Side-chain requirements of a minibinder against bacterial beta-hydroxyacyl-ACP dehydratase

Sequence of the target, beta-hydroxyacyl-ACP dehydratase: MRFFLLDRVTELVPGKHAVGIKCVTLTDQTLHDHFPEHPIFPGTLLVEGMAQLAGLLLEATLKEDGKPVRRAILGQIDKAKFKGPAVPGDRIRITARIQTTLEAAARVEVEAHVEDTRIAHATLTFMMREVASERVHEERRALYRLWTAGLSVPIP

Sequence of the starting binder: GVEEKIDRLYDEFVKKKKGKITPKVKEALESVLEEVKSNAEEYSEDETLDLLQTLLQAAFNIYRNQ

Predicted structure:
């Protein structure tokens, strides 16, 4: 079963930031593993969603026509804090903002909010790598198309 | 200067990881070092050293299992 950690990317501004959404529903089986009467969306999956949004932002930012596609690989998480769980019915707004970019590396600040409450933040460090597998690229592009439906920014 | 502090941080990182540095890890660490040195003037000293530390750790984490 494929588990979606983002539902939509609503803003994608290469070189600056991205905004994405994850809606938490009762049909998400992983929410019931520990507290069936009080299901929560795990912080580890939230970090994975944050990393996916940051990766898309970096790949869109560092895309170069005529050169092999590079993918963002998460290498380090720093200053991570999780202040509260998301629960069924919550709409998690995830923001990713570029802090530093180099030729093959970047740092991105990520936050997650439910309404006006920040429930998580971290600094994520990525390395940009060429990936030889066309299957990996096709799978990544399919996911990006789904997330960015309605946006006019070229997908990586 | 900052270049001397960069070299010291790099050397300490490599020394601490001694025995865990494969040729792929070494190549990645050296690439990070070169790139940080090339961009050092764009950041304060503290920002440069923090960037170096985090990028070295990221490169090590990614490439140690390659």
């Amino acid at each position: 079963m494929r588990f979606f950690l983002l539902d939509r990317v609503t803003e994608l501004v290469p070189g600056k930031h991205a905004v994405g959404i994850k809606c938490v529903t009762l049909t998400d089986q992983t929410l019931h593993d520990h507290f069936p009467e009080h299901p929560i969306f795990p912080g580890t999956l939230l970090v994975e969603g944050m990393a996916q949004l940051a990766g898309l932002l970096l790949e869109a930012t560092l895309k170069e026509d005529g050169k092999p596609v590079r993918r963002a690989i998460l290498g380090q998480i720093d200053k991570a804090k999780f202040k509260g769980p998301a629960v069924p019915g919550d709409r998690i707004r995830i923001t990713a903002r570029i802090q530093t970019t180099l030729e093959a590396a970047a740092r991105v600040e990520v936050e997650a909010h439910v309404e006006d409450t920040r429930i998580a933040h971290a600094t994520l460090t990525f390395m940009m790598r060429e990936v030889a597998s066309e299957r990996v690229h096709e799978e990544r592009r399919a996911l990006y198309r789904l997330w960015t439906a309605g946006l006019s920014v070229p997908i990586p | 200067g900052v270049e001397e502090k960069i070299d010291r941080l790099y050397d300490e990182f490599v020394k601490k990881k001694k025995g865990k540095i494969t040729p792929k890890v070494k190549e990645a660490l050296e690439s990070v070092l070169e790139e940080v040195k090339s961009n050092a003037e764009e950041y304060s000293e503290d920002e440069t050293l923090d960037l170096l530390q985090t990028l070295l750790q990221a490169a090590f984490n990614i490439y140690r299992n390659q």

All structures and binding outcomes described here are computed predictions, not measurements.

1. The first mutant carries E35S in helix 2 of the binder. Glu35 lies against the target's Leu102 and Glu103 and hydrogen-bonds to the backbone of Glu103 and Ala104. On evaluation, this mutant is predicted to bind far more weakly than the starting design, which remains the incumbent, the design on which further mutations are made. No reliable bound structure emerges. Serine is probably too short to reach the backbone of this target loop.

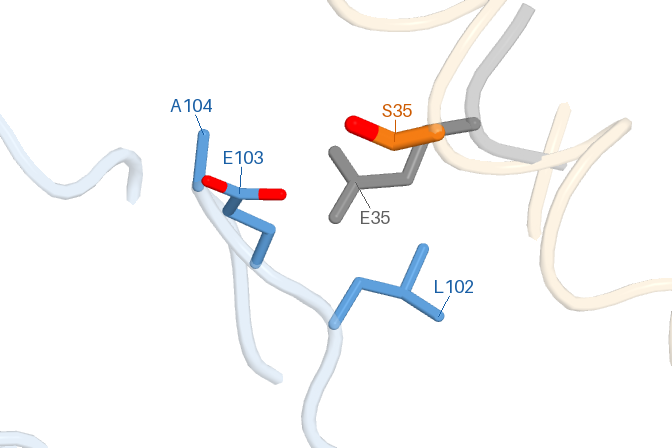
E35S beside target Leu102, Glu103 and Ala104, with the old side chain gray, the new one orange and target residues blue. Only one of the repeated predictions is pictured each time, with dashes for its possible hydrogen bonds; the text follows the consensus of the predictions, so the two can differ.

2. L55G, A58L and A59Y alter helix 3, where Leu55 rests on target Ala105, Ala58 sits against target Gly75 and Thr125, and Ala59 grazes target Met127. When they are introduced, the predicted complex is far weaker, and the incumbent stays. The binder cannot be placed with confidence. Glycine may destabilize the helix and the larger side chains may crowd the target, but these effects cannot be separated.

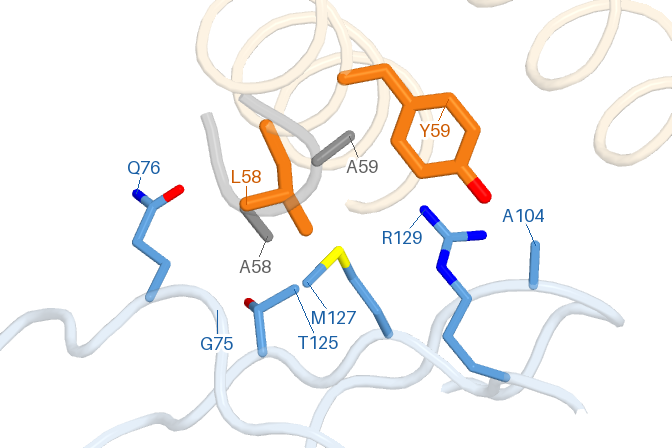
A58L and A59Y near target Gly75, Thr125, Met127 and their neighbors.

3. E35K puts a positive charge in place of the binder glutamate that holds the target loop from Leu102 to Ala104. With this mutation, modelled binding gets much worse, and the incumbent is retained. The bound arrangement is uncertain. Lysine has the length that serine lacks but cannot accept hydrogen bonds, so the two mutants together suggest that the loop favors an acceptor with sufficient reach.

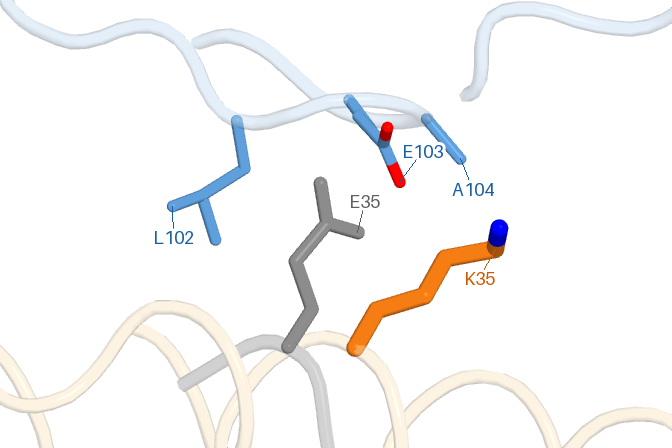
E35K with target Leu102, Glu103 and Ala104.

4. This mutant combines V36L, D50R and Q57G. In the binder, Val36 has no persistent target contact, Asp50 forms a salt bridge with target Arg107, and Gln57 leans on target Gln76. If these mutations are made, the binder is expected to bind far worse, so none is kept. No dependable geometry results. Repulsion between the new arginine and Arg107 is a plausible cause, although the other mutations may contribute.

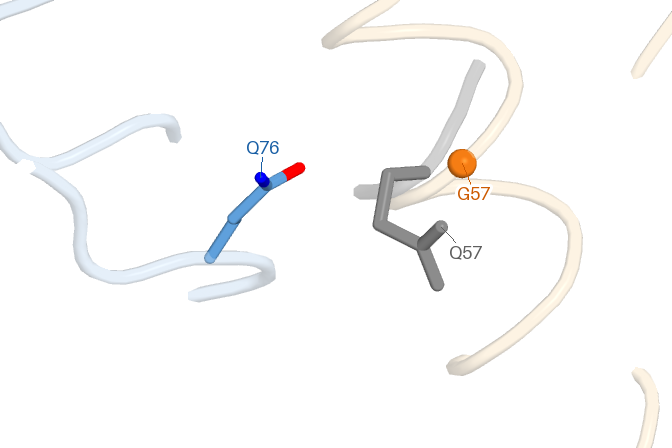
Q57G beside target Gln76.

5. A58T enlarges the binder alanine that faces target Gly75 and Thr125. After this mutation, the binder shows a large predicted loss in affinity relative to the incumbent, and Ala58 stays. The mutant has no well-defined position on the target. The helix probably approaches the target's strands too closely here to admit a branched side chain, and threonine also favors a helix less than alanine does.

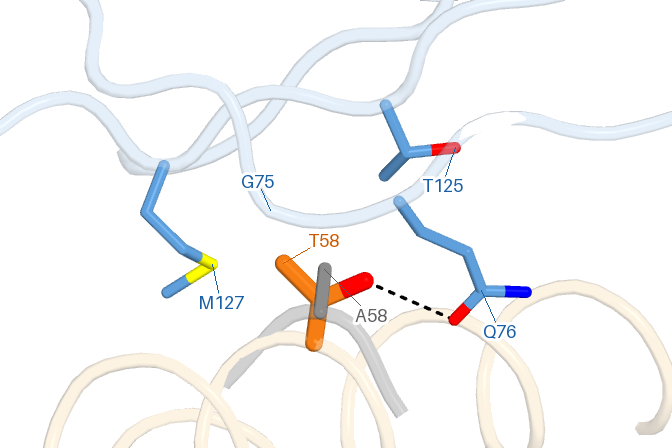
A58T among target Gly75, Gln76, Thr125 and Met127.

6. I62Q replaces the binder isoleucine that covers target Ile73, Leu74, Gly75 and Met127. When glutamine is put here, computed affinity falls sharply, leaving the incumbent in place. Its new contacts cannot be assigned reliably. This target patch is largely nonpolar, and burying an amide against it would likely cost hydrogen bonds to water without supplying replacements.

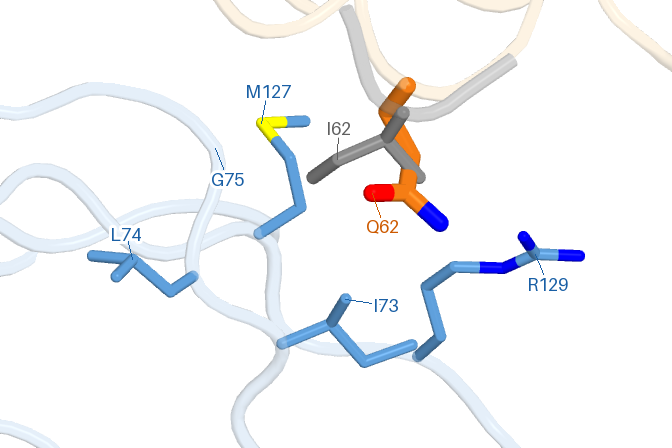
I62Q with target Ile73, Leu74, Gly75, Met127 and Arg129.

7. E35K, L51E and A58Q are made together. The binder's Glu35 engages the target loop around Glu103, Leu51 lies on target Thr100 and Arg107, and Ala58 meets target Gly75 and Thr125. Once evaluated, this mutant is predicted to bind much more weakly than the incumbent and is dropped. It yields no trustworthy complex. E35K alone produces a large loss, so the result says little about the other two mutations.

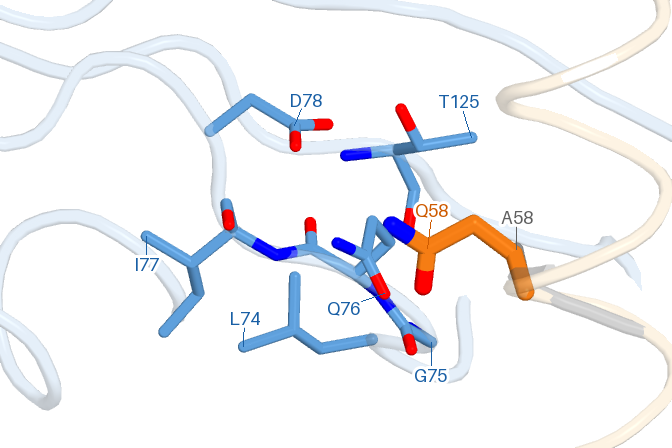
A58Q laid onto the earlier design's pose, with target Leu74 through Asp78 and Thr125.

8. V36H changes a valine in the binder's helix 2 that makes no lasting contact with the target. When histidine is introduced, the modelled complex is far weaker, and valine is retained. The binding mode is unresolved, and no direct contact of Val36 explains the loss. A bulky polar ring might disturb the binder's own packing or the placement of the adjacent Glu35.

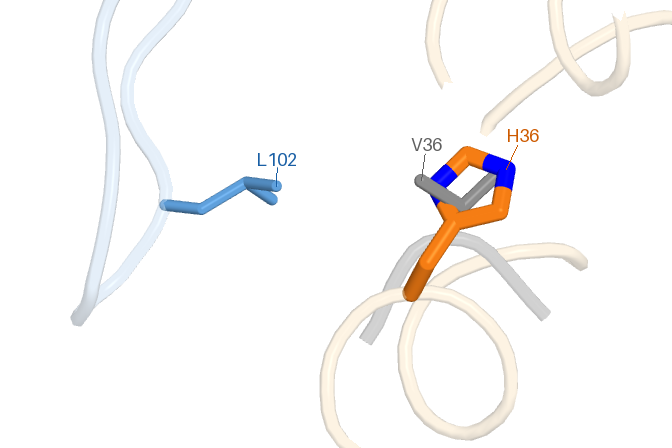
V36H near target Leu102.

9. Q57R exchanges the binder glutamine resting on target Gln76 for a longer, positively charged residue. In this case predicted binding gets worse, and the incumbent stands. Arg57 still lies against Gln76, so the contacts offer no clear explanation. The added charge or flexibility may carry a cost that no new interaction repays.

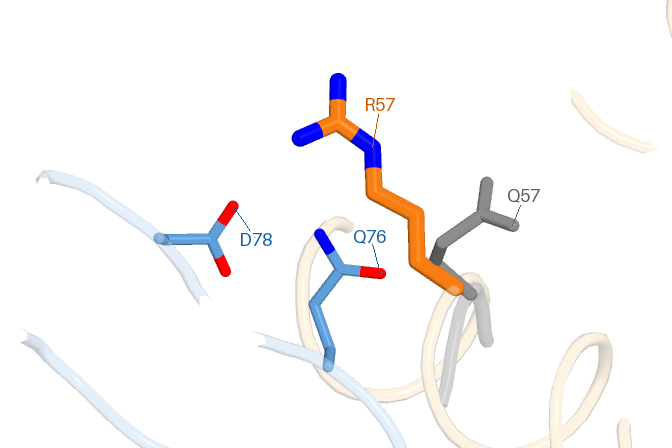
Q57R with target Gln76 and Asp78.

10. V32I adds a carbon to a side chain in the binder's helix 2 that only brushes target Met127. If this mutation is made, the binder is expected to bind worse, so Val32 remains. Ile32 does make fuller contact with Met127. The extra bulk may hinder the seating of nearby residues, which would explain why more nonpolar contact brings no benefit.

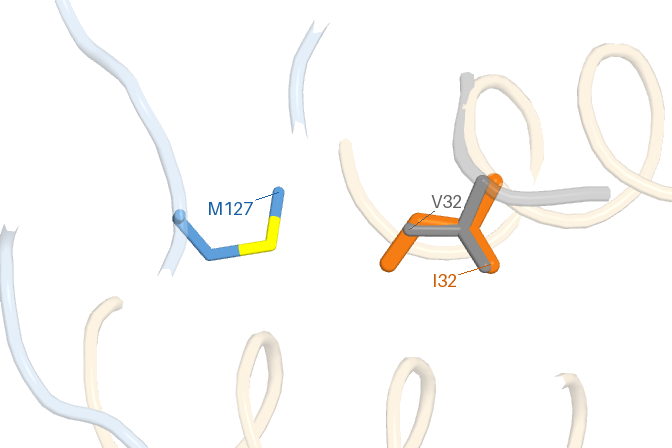
V32I beside target Met127.

11. I62V removes a carbon from the binder residue that spans target Ile73, Leu74, Gly75 and Met127. After this mutation, the binder shows a predicted gain in affinity and becomes the incumbent. Val62 keeps Ile73 and Met127 but gives up Leu74 and Gly75. Elsewhere in the binder, Ala59 settles onto target Met127 and Asn61 onto target Gly75, while Tyr43 leaves target Thr100. Valine may let the helix sit closer while preserving the nonpolar character that glutamine lacks.

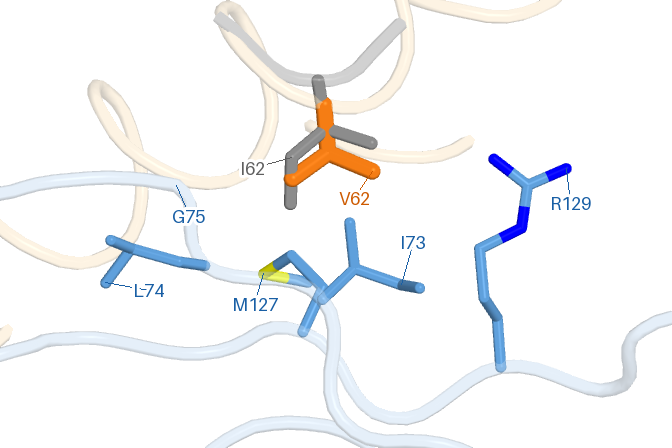
I62V with target Ile73, Leu74, Gly75, Met127 and Arg129.

12. L51M, made on the Val62 incumbent, replaces the binder leucine that touches target Thr100 and Arg107. With methionine in the binder, computed affinity falls, and the mutation is not carried forward. Met51 stays on Thr100 but no longer lies against Arg107. Losing that contact may account for the decline in this background.

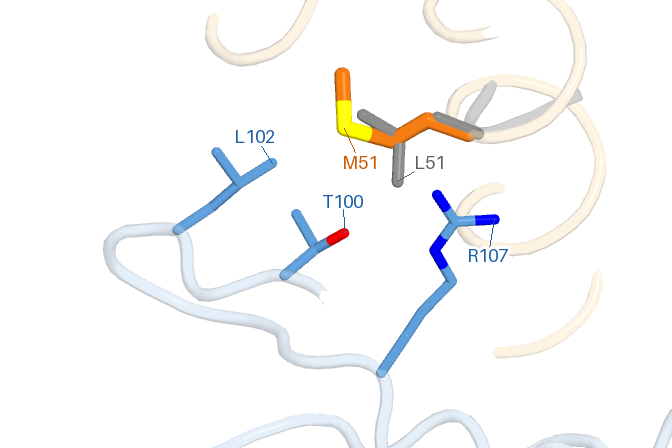
L51M among target Thr100, Leu102 and Arg107.

13. E47Q, D50E and T54S all fall in the binder's helix 3. Glu47 has no stable target partner, Asp50 pairs with target Arg107, and Thr54 only skims target Gln76, Asp78, Arg107 and Thr125. Evaluation predicts that this mutant binds more strongly than the incumbent, which it replaces. Gln47 still lacks a partner, but Glu50 forms salt bridges with both Lys79 and Arg107 of the target. Ser54 hydrogen-bonds to Asp78 and Arg107 and nestles against the latter. Glutamate's reach and serine's compact hydroxyl plausibly suit this charged patch, though no single mutation can be credited.

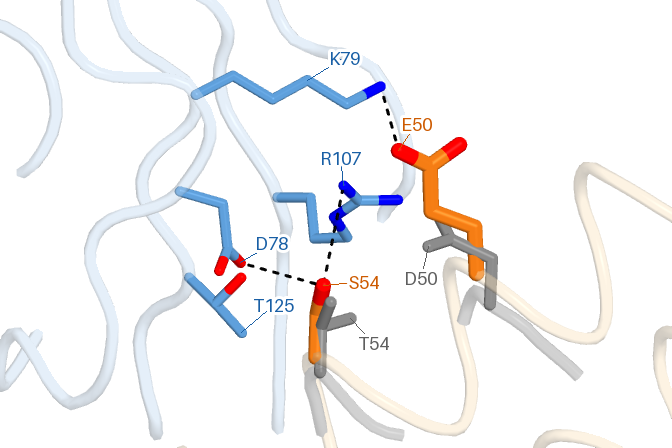
T54S and D50E with target Asp78, Lys79, Arg107 and Thr125.

14. E3M, L51M and Q57E are applied to the new incumbent. The binder's Glu3, in helix 1, has no regular target contact, whereas Leu51 meets target Thr100 and Arg107 and Gln57 meets target Gln76. When the three are introduced, the predicted complex is about as tight as before, and the incumbent is unchanged. Met3 forms no regular contact either, Glu57 stays on Gln76, and Met51 this time retains both Thr100 and Arg107. Preserved contacts may explain the parity, although opposing effects could also cancel.

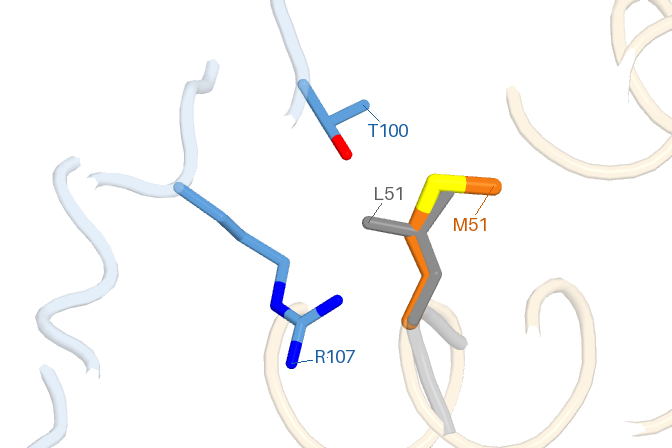
L51M with target Thr100 and Arg107.

15. This mutant carries E35L, N39Q and V62A. In the incumbent, Glu35 rests on target Leu102 and Glu103 and bonds to the latter's backbone, Asn39 touches target Leu102, and Val62 covers target Ile73 and Met127. For this combination, modelled binding gets much worse, and all three mutations are discarded. No convincing bound structure is found. Leucine cannot make glutamate's hydrogen bond, which fits the earlier losses at position 35, but the changes at 39 and 62 may also matter.

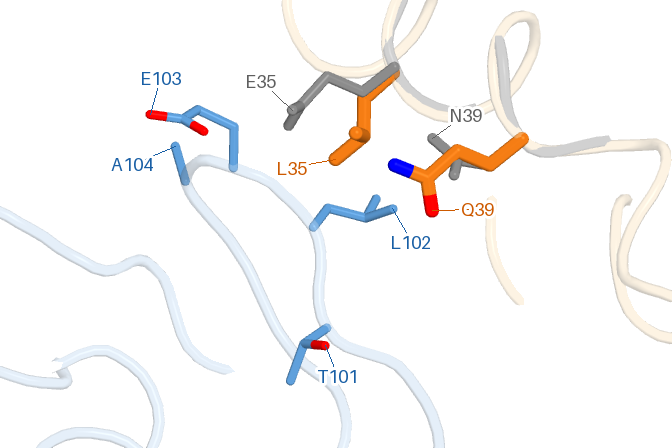
E35L and N39Q laid onto the earlier design's pose, with target Thr101, Leu102, Glu103 and Ala104.

16. L55A shortens a binder leucine that, in the incumbent, presses on target Thr125. If this mutation is made, the binder is expected to bind better, and the mutant becomes the incumbent. Ala55 makes only glancing contact with target Ala105, Thr125 and Met127. However, binder Tyr43 returns to target Thr100 and hydrogen-bonds to the backbone of Thr101, and binder Leu51 gains target Leu102. Binder Ser54 loses its bond to target Asp78. Removing bulk probably lets the surrounding residues seat more closely, while alanine keeps the helix stable.

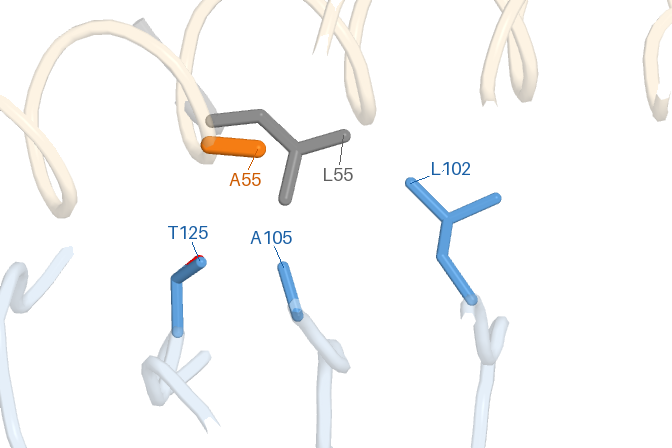
L55A near target Leu102, Ala105 and Thr125.

17. S54F replaces the binder serine that now lies against target Arg107 and Thr125 and hydrogen-bonds to both. When phenylalanine is put into the binder, predicted affinity falls, and Ser54 is kept. Phe54 contacts target Asp78, Arg107 and Thr125, and binder Glu50 gains packing against Arg107, but the serine's hydrogen bonds are gone. A nonpolar ring appears to be a poor substitute for a hydroxyl among these polar residues.

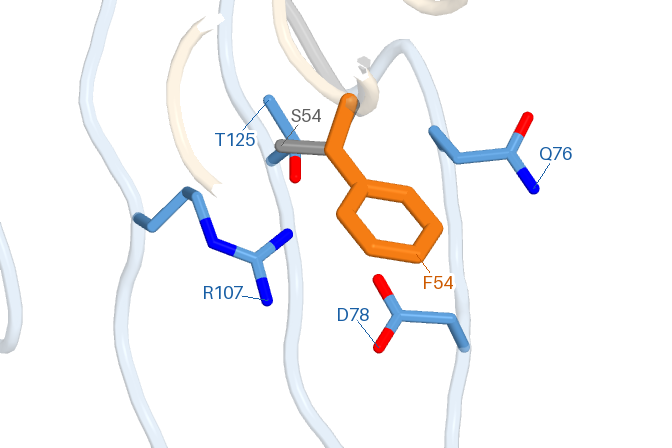
S54F with target Gln76, Asp78, Arg107 and Thr125.

The best design overall is mutant 16, which carries E47Q, D50E, T54S, L55A and I62V. It is predicted to bind far better than the starting design, and its interface is modelled with confidence.

Its sequence is: GVEEKIDRLYDEFVKKKKGKITPKVKEALESVLEEVKSNAEEYSEDQTLELLQSALQAAFNVYRNQ

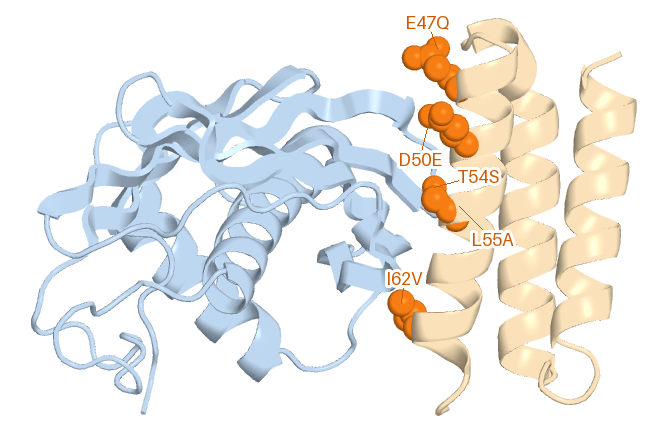
The whole final complex, with the target pale blue, the binder pale orange and the side chains that differ from the start as orange spheres.

At the target loop from Leu102 to Ala104, the predictions favor glutamate at binder position 35, which bonds to the backbone and for which neither serine nor lysine substitutes. Nearby, the binder's Asn39, Tyr43 and Leu51 cover target Thr100 to Leu102, with leucine a safer choice than methionine at 51. Around target Lys79, Arg107 and Thr125, they favor an acidic residue at 50 and a small hydroxyl at 54, although Glu50 and Ser54 are introduced only together and alongside Gln47.

Against the target strands bearing Ile73, Gly75, Thr125 and Met127, the predictions favor small nonpolar binder residues: alanine at 55, 58 and 59, and valine at 62. Around this patch, binder Gln57 and Asn61 engage target Gln76, Asn61 also bonds to the backbone of target Gly75, and binder Tyr63 and Gln66 meet target Arg129; positions 61, 63 and 66 remain untested. The predictions argue against added bulk at binder positions 32 and 58, histidine at 36, phenylalanine at 54, arginine at 57 and a polar amide at 62. On the whole they favor a low, close-fitting helical face held by well-placed polar side chains.